An arginine closes the chain of this target, a universal stress protein from Burkholderiales. It lies just beyond a greasy β-strand, which runs beside a helix bearing both polar and nonpolar side chains. Together they formed the site for a 65-residue minibinder. All structures and outcomes described here were computed, and none was confirmed by experiment.

Target sequence: MYKKILVATDGTKLSRMAVEAASQLAVNFDAVLTIVRVVPPYQKTFFDGSSTLSIKEMTAIEKEWEDQARASLDQLRKTTVAQHISVNAVVTKSSNISEALLKVAKKSKADLIVMASHGRGGVKRVLLGSETLQVLTHSEIPVLVIR

Starting binder sequence: MSILTKIINELMKIITGPAKMIIDEDSMSFESKDPKLIEKVKKKFEKLKKKYEKERKKKKKKKNN

Computed backbone of the complex, before any changes:
Amino acid sequence: MYKKILVATDGTKLSRMAVEAASQLAVNFDAVLTIVRVVPPYQKTFFDGSSTLSIKEMTAIEKEWEDQARASLDQLRKTTVAQHISVNAVVTKSSNISEALLKVAKKSKADLIVMASHGRGGVKRVLLGSETLQVLTHSEIPVLVIR
Amino acid sequence: MSILTKIINELMKIITGPAKMIIDEDSMSFESKDPKLIEKVKKKFEKLKKKYEKERKKKKKKKNN
């Protein structure tokens, strides 16, 4: 059924639940799993609202964020591969998380997107983050949201 | 393996075509252009919740010890 599963992670506990579910689906369907982390570009308003940092300094900060995301994702991949499935790890830089996820899904020819949505703050009604709603709205392939 | 993951694995076996599912331990929203599939998935979810209800209660009792 599903042969190429994409799962998004942001390093949180809820996104690890999404990775667990996607990993078990990959085992059950004998599918390739792609784990994606989206890292934002540096924006001058992130830390002080000043434009005192040079382009070289901003690029170095983005590189550090990308390196940290890659290291974290590599560790997750090692744990996931132990479940006897093929796992790819992708770090991509984008200010638009939903657009980035959809692009990676298209490039990898994914047939399922798995993601977590933060909205379980003790309220019975489930609130979905804007990135999750955008993926649900624009995806042409099945989407599984774990909340 | 969590109970939610077990439920998801069973549901995904019967889902075909473009579909969107939002799920947690208590509830599931499912969107598809096939109304027969929607009913099938909703009924299966309720059966799975019942099936695993005893396991959830056993885990709660162990946690309280």
């Amino acid at each position: 059924m599903y042969k190429k599963i994409l799962v998004a992670t942001d390093g949180t506990k809820l996104s690890r639940m999404a990775v667990e579910a996607a990993s078990q689906l990959a085992v059950n369907f004998d599918a390739v799993l792609t784990i994606v982390r989206v890292v934002p570009p540096y924006q001058k308003t992130f830390f002080d609202g000043s434009s005192t940092l040079s382009i070289k300094e901003m690029t170095a900060i983005e590189k550090e964020w990308e390196d940290q995301a890659r290291a974290s994702l590599d560790q997750l991949r090692k744990t996931t591969v132990a479940q006897h499935i093929s796992v790819n790890a992708v770090v991509t830089k984008s200010s638009n998380i939903s657009e980035a996820l959809l692009k990676v899904a298209k490039k990898s020819k994914a047939d399922l997107i798995v993601m977590a949505s933060h909205g379980r703050g003790g309220v019975k009604r489930v609130l979905l983050g804007s990135e999750t709603l955008q993926v649900l709205t624009h995806s042409e392939i099945p989407v599984l949201v774990i909340r | 393996m969590s109970i939610l993951t077990k439920i998801i694995n069973e549901l995904m076996k019967i889902i075909t075509g473009p579909a969107k599912m939002i799920i947690d331990e208590d509830s599931m929203s499912f969107e598809s252009k096939d109304p027969k599939l929607i009913e099938k998935v909703k009924k299966k979810f309720e059966k799975l919740k019942k099936k695993y209800e005893k396991e959830r209660k056993k885990k709660k009792k162990k946690k309280n010890n």

In the starting model, the binder's first strand paired with the target backbone at Val143, Val145 and that terminal residue, Arg147, which also formed a salt bridge with binder Asp24. The binder's first helix lay against target Gln24, Leu25, Asn28 and Phe29. Each variant was compared with the parent, the best design up to that point, and substitutions always refer to the binder.

The first variant combined Met12 to Trp, Lys20 to Phe and Ile22 to Asp. Helical Met12 had rested against target Tyr2, Leu25, Phe29 and Leu112. On the strand, Lys20 had touched target Leu136 and hydrogen-bonded to its backbone, while Ile22 met Leu128, Leu136, Val145 and Arg147. The calculation strongly disfavored this set, and no reliable pose emerged. A bulky indole may have crowded the first patch, or a carboxylate may have suited the mostly greasy surroundings of position 22 poorly.

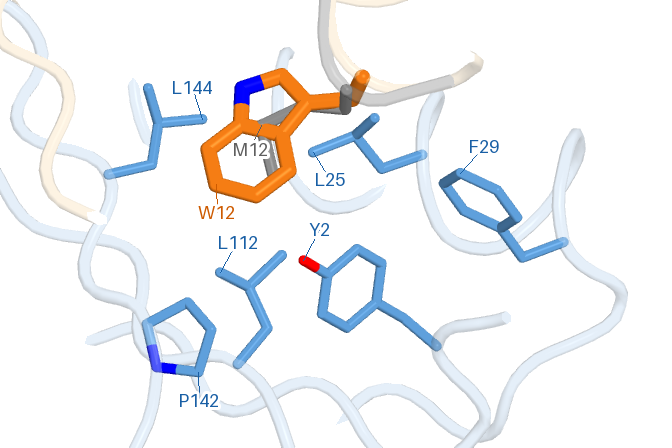
Met12 to Trp near target Tyr2, Leu25, Phe29 and Leu112, with the old side chain gray, the new one orange and target residues blue. Each close-up shows one of several predicted models, with close polar atoms joined by dashes; the description keeps to bonds found in a majority of the models.

Next came Asn9 to Phe, Ala19 to Gln and Ile22 to Val. Helical Asn9 had touched target Gln24 and hydrogen-bonded to Asn28, and Ala19 had paired with the Val143 backbone. Predicted binding was reduced. Gln19 kept the pairing, but Phe9 traded the hydrogen bond for packing on target Leu25, Asn28 and Phe29, and the shorter Val22 no longer reached Leu136. Either loss could have contributed.

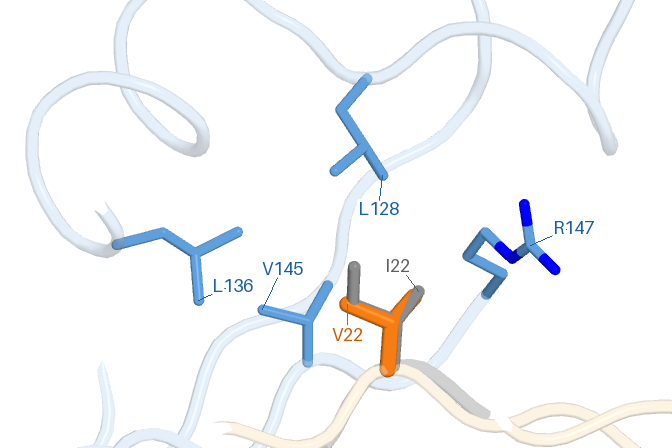
Ile22 to Val beside target Leu128, Leu136, Val145 and Arg147.

Met21 to Arg was tested alone. This strand methionine had bonded through its backbone to target Val143 and Val145 and laid its side chain on Leu144. Computed binding went down sharply, and the binder could not be placed with confidence. The likely cause was a charged group forced against a nonpolar surface where the two strands met.

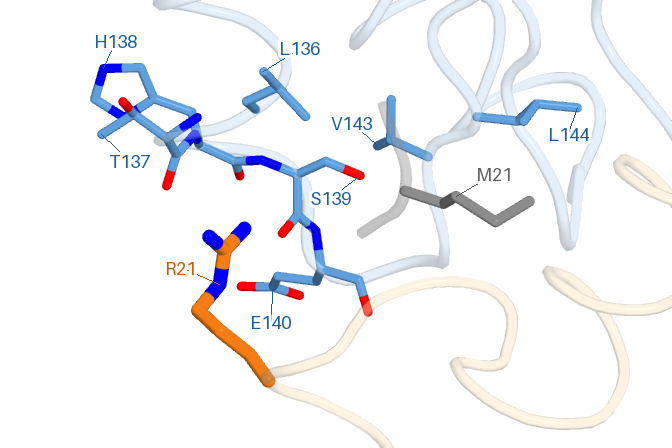
Met21 to Arg, overlaid on the parent's pose, near target Leu136, Glu140, Val143 and Leu144.

Lys62 to Arg altered a residue of the second helix that had no lasting contact with the target. Predicted binding was essentially unchanged. The arginine also stayed clear of the interface and preserved the charge, so the starting design remained the parent.

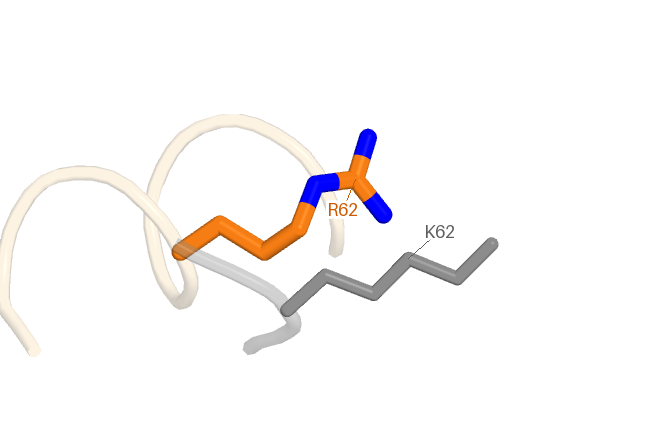
Lys62 to Arg, with the old binder overlaid on the new pose and no target residue near enough to draw.

Another variant carried Met1 to Tyr, Ser2 to Gln and Met12 to Asn. At the binder's amino terminus, Met1 had leaned on target Gln24 and Ser2 had grazed Glu20, while Met12 filled its nonpolar patch. The combination was predicted to weaken binding greatly and gave no dependable pose. A short, polar asparagine is a poor substitute for methionine among leucines and aromatic rings, although the terminal substitutions could not be excluded.

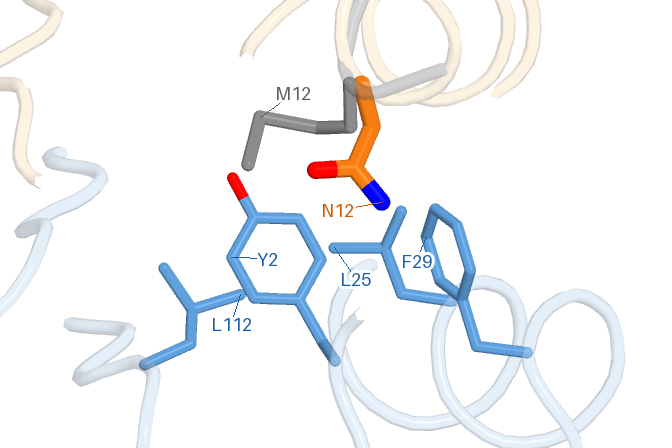
Met12 to Asn, overlaid on the parent's pose, among target Tyr2, Leu25, Phe29 and Leu112.

Met1 to Ile then changed only the terminal residue that leaned on target Gln24. Computed binding held about level. Isoleucine made the same contact, suggesting that methionine's sulfur and flexibility were not needed there.

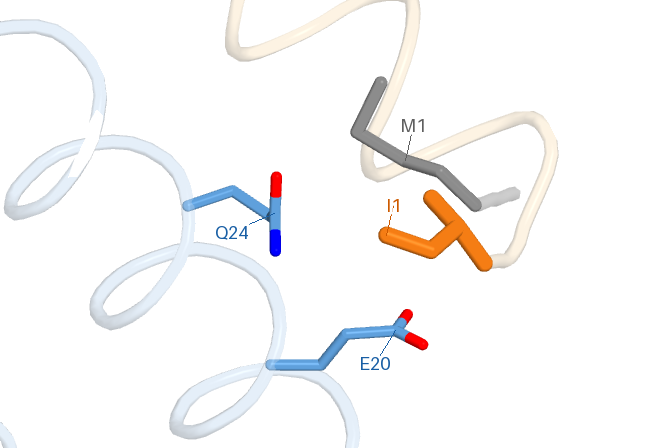
Met1 to Ile beside target Glu20 and Gln24.

Met1 to Leu put a different branched side chain in place of that methionine. The calculation showed no real preference. Leucine reached target Glu20 as well as Gln24, but extra packing against polar residues apparently added little, and Met1 stayed.

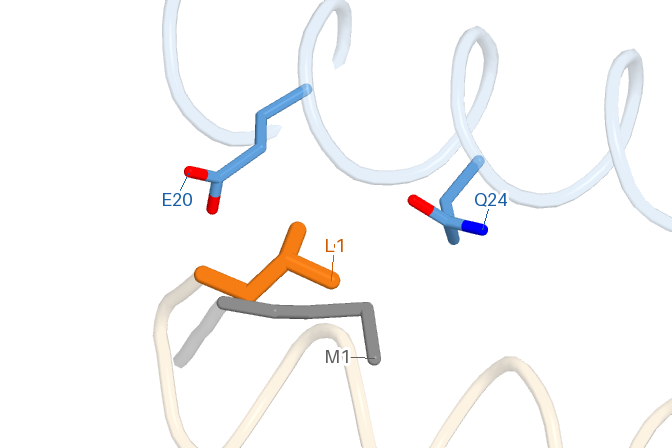
Met1 to Leu beside target Glu20 and Gln24.

Met12 to Leu was joined by Ala19 to Pro and Glu31 to Asp. The first two affected the nonpolar patch and the pairing with target Val143, whereas Glu31, on the second strand, had no steady partner on the target. This variant was expected to reduce affinity substantially. Leu12 kept target Tyr2, Leu25 and Phe29 but lost Leu112. Pro19 retained a backbone bond to Val143 and touched Pro142, and Asp31 stayed away. Such modest shifts did not explain so large a drop, though proline may have strained the start of the strand.

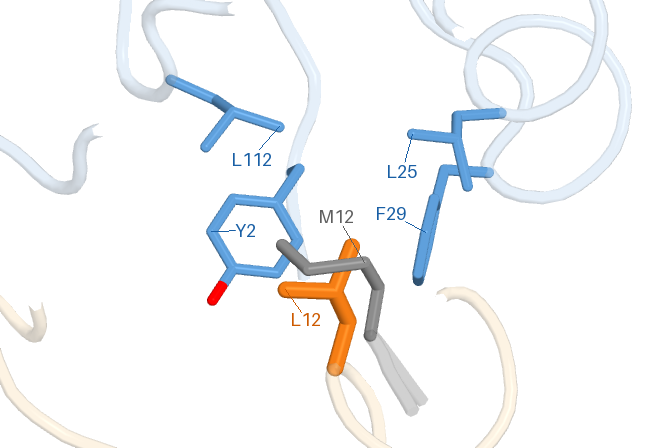
Met12 to Leu among target Tyr2, Leu25, Phe29 and Leu112.

Pro18 to Leu changed the loop just before the first strand, where proline had made no sustained target contact. Predicted binding improved, and this variant became the parent. Leu18 settled against target Ile141 and Pro142, although binder Ile8 lost touch with Ile146. The leucine probably helped by covering nonpolar surface next to the paired strands, and removing proline may also have relaxed the loop.

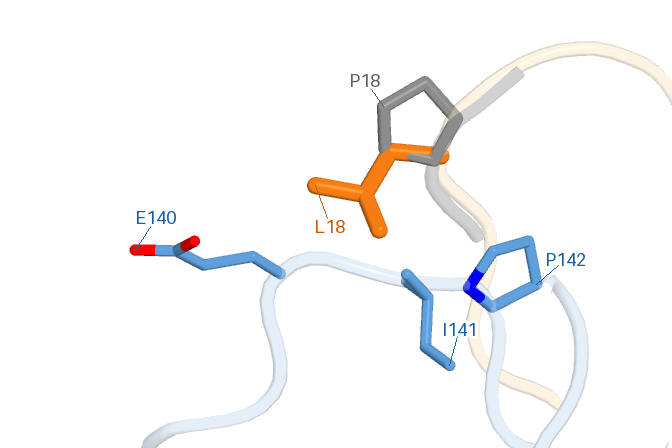
Pro18 to Leu near target Glu140, Ile141 and Pro142.

On this parent, Lys20 to Ser, Met21 to Leu and Lys57 to Glu were made together. Lys20 had engaged target Leu136, Met21 had covered Leu144, and Lys57 lay away from the interface on the second helix. Computed binding hardly moved, so none was kept. Ser20 only brushed target Leu136 and Val143, Leu21 reproduced methionine's contacts, and Glu57 made none. The lysine's hydrogen bond therefore seemed dispensable.

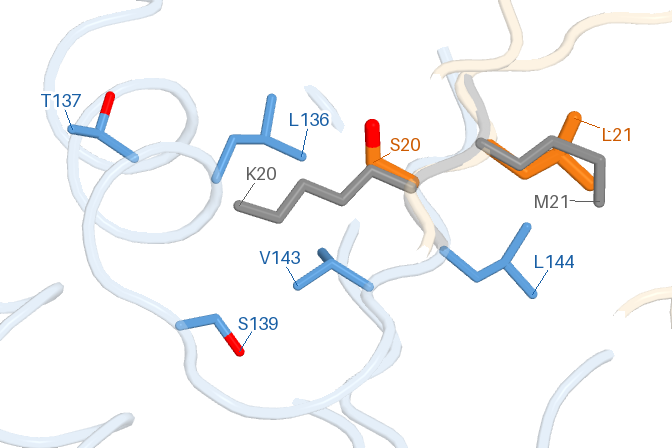
Met21 to Leu and Lys20 to Ser near target Leu136, Val143 and Leu144.

Met21 to Leu appeared again with Ala19 to Lys and Lys54 to Pro. Ala19 and Met21 had both paired with the target strand, while Lys54, in the second helix, had no regular target contact. The calculation favored this variant, and all three substitutions passed into the new parent. Lys19 and Leu21 preserved their predecessors' contacts, and Pro54 remained off the interface. Elsewhere, binder Ser2 and Thr5 gained hydrogen bonds to target Glu20, while Met12 lost Leu112, Leu18 lost Ile141 and Ile22 lost Leu136. A small resettling of the binder may have been responsible, but no single substitution could be credited.

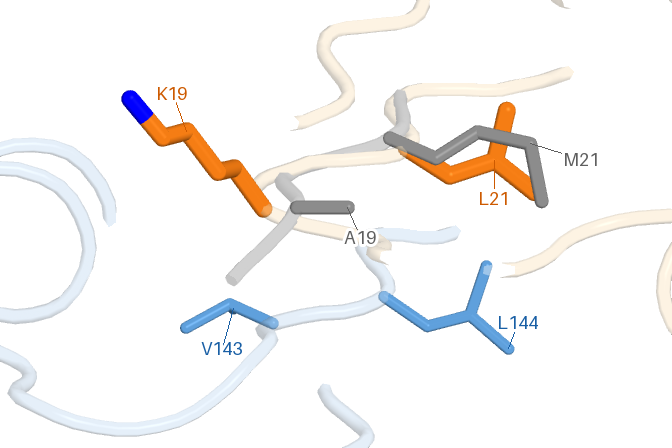
Met21 to Leu and Ala19 to Lys beside target Val143 and Leu144.

The following variant brought together Met1 to Ile, Ile8 to Met and Lys20 to Arg. In the parent, these positions touched target Gln24, Leu25 and Leu136, respectively. The set was predicted to weaken binding. Yet Ile1 kept Gln24, Met8 added Ala21 and Leu144, and Arg20 hydrogen-bonded to the Leu136 backbone, so the contacts offered no explanation. Because Ile1 had been neutral on the earlier parent, suspicion fell on positions 8 and 20.

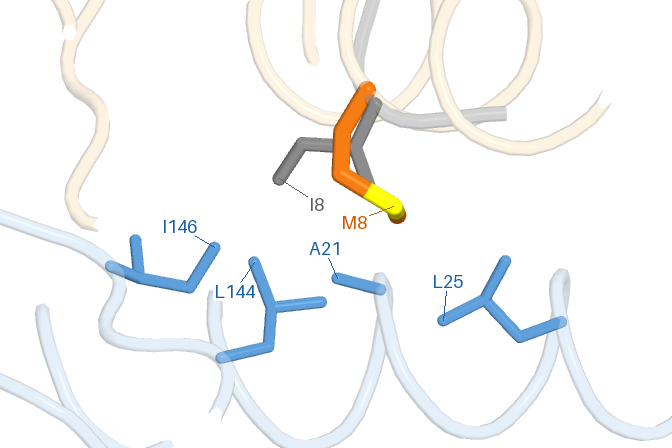
Ile8 to Met near target Ala21, Leu25, Leu144 and Ile146.

Leu4 to Met, Leu21 to Ile and Asp24 to Glu each preserved the chemical class of the side chain. Helical Leu4 had rested on target Met17, Leu21 on Leu144, and Asp24 had formed the salt bridge with Arg147. Computed binding fell steeply, with no trustworthy pose. Shape may have mattered as much as class, since isoleucine branches closer to the backbone than leucine or methionine, and glutamate holds its charge farther out than aspartate.

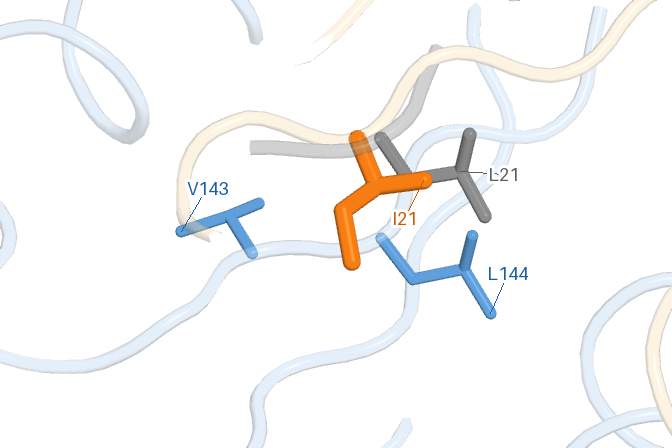
Leu21 to Ile beside target Val143 and Leu144.

Ile8 to Arg, Asn9 to Phe and Leu18 to Ala replaced residues that had met target Leu25, the Gln24 and Asn28 pair, and Pro142, respectively. The variant was heavily disfavored by the calculation. The binder shifted, and Ser2 and Thr5 lost their hydrogen bonds to target Glu20. Arg8 merely skimmed target Ala21, Leu25, Leu144 and Ile146, Phe9 packed on Asn28 and Phe29 without a hydrogen bond, and Ala18 scarcely reached Pro142. A charge aimed at a greasy groove was a plausible cause, although all three substitutions gave something up.

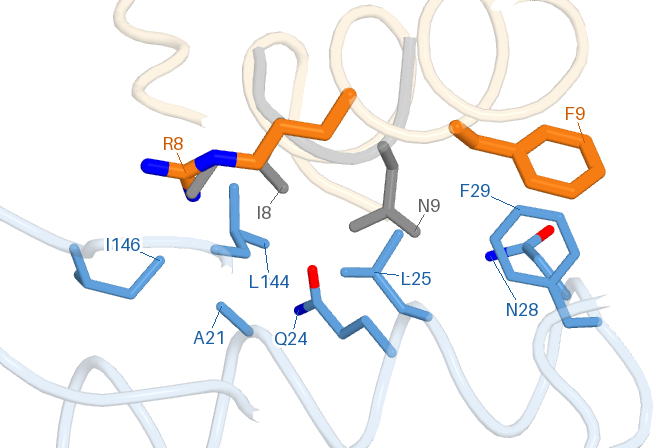
Asn9 to Phe and Ile8 to Arg near target Ala21, Leu25, Asn28, Phe29, Leu144 and Ile146.

Leu18 to Arg, Lys19 to Trp and Leu21 to Met reworked the stretch that lay along target Pro142, Val143 and Leu144. Predicted binding stayed about the same, and the parent was retained. Arg18 exchanged its packing for a hydrogen bond to the target's Glu140 backbone. Trp19 spread across target Tyr2, Leu112, Pro142, Val143 and Leu144 and hydrogen-bonded to Tyr2, while Met21 matched leucine's contacts. Gains and losses may have canceled, or the added contacts may have been worth little.

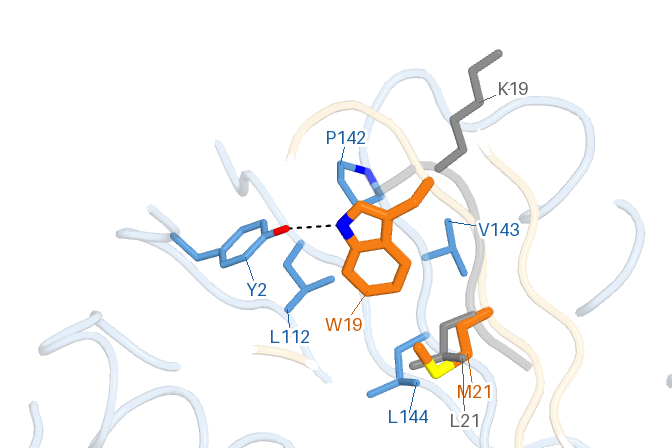
Lys19 to Trp and Leu21 to Met near target Tyr2, Leu112, Pro142, Val143 and Leu144.

Ile3 to Val and Glu46 to Lys, both at helical positions without steady target contacts, accompanied Lys20 to Ser, where lysine had touched target Leu136. Expected affinity was little affected, and the substitutions were dropped. Val3 and Lys46 stayed off the interface, and Ser20 again only grazed target Leu136 and Val143, further suggesting that this position did not need a long side chain.

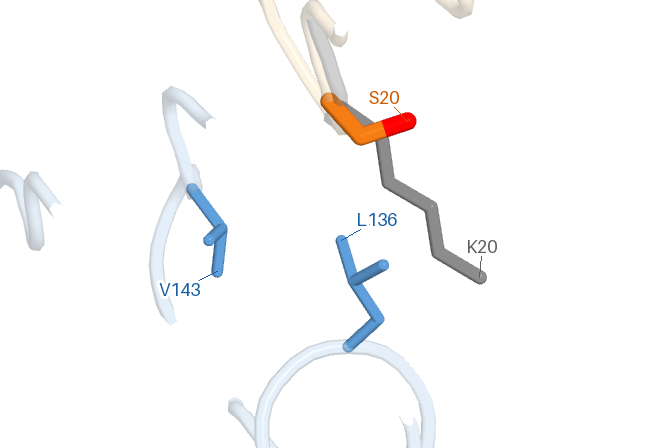
Lys20 to Ser beside target Leu136 and Val143.

Ser2 to Pro was combined with Thr5 to Phe and Ile23 to Phe. Ser2 and Thr5 had hydrogen-bonded to target Glu20, with Thr5 also nestled against Ala21 and Gln24, and Ile23 had paired with the Val145 and Arg147 backbone. Predicted binding was greatly reduced, and no convincing pose was found. Proline and phenylalanine could not donate the bonds to Glu20, and either new ring at position 5 or 23 may have been too large.

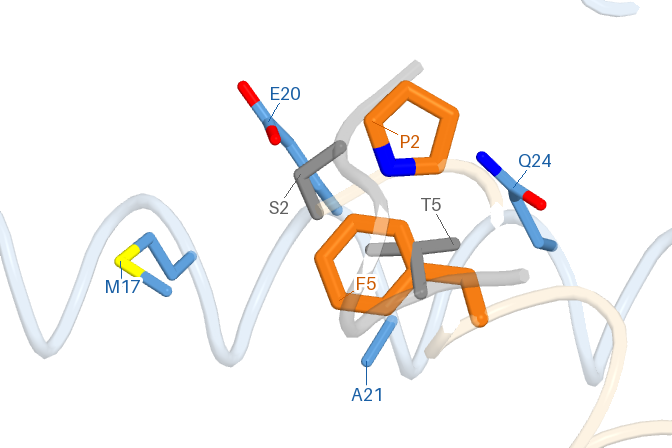
Thr5 to Phe and Ser2 to Pro near target Met17, Glu20, Ala21 and Gln24.

The best design overall thus carried Pro18 to Leu, Ala19 to Lys, Met21 to Leu and Lys54 to Pro. It was favored over the start by the calculation, and its interface was modelled with confidence.

Final binder sequence: MSILTKIINELMKIITGLKKLIIDEDSMSFESKDPKLIEKVKKKFEKLKKKYEPERKKKKKKKNN

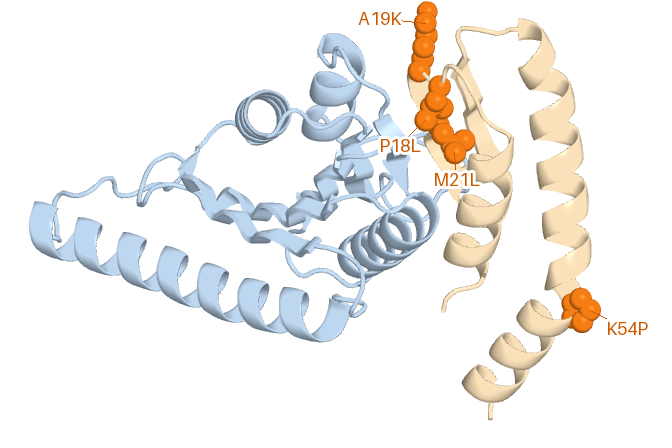
The whole final complex, with the target pale blue, the binder pale orange and side chains that differ from the start as orange spheres.

Overall, the predictions favored a binder strand whose positions 19, 21 and 23 paired with target Val143, Val145 and Arg147. Position 21 suited leucine or methionine over target Leu144, and arginine there was the clearest thing to avoid. Leucine at position 18, beside target Pro142, gave the only gain traceable to one substitution. The favored designs also kept nonpolar Ile22 against target Leu128 and Val145, and Asp24 and Ser27 against Arg147.

Along the helix, the predictions favored nonpolar Leu4, Ile8 and Met12 facing target Met17, Leu25, Tyr2 and Phe29, with small hydrogen-bonding residues at positions 2, 5 and 9 for Glu20 and Asn28. Positions 1 and 20 and the distant sites tested on the second helix allowed some variety. Charge at 8 or 22, aromatic rings at 5, 9 or 23, proline at 2 or 19, and every tested replacement of Met12 appeared only in disfavored variants, though always alongside other substitutions, so those cautions remained provisional.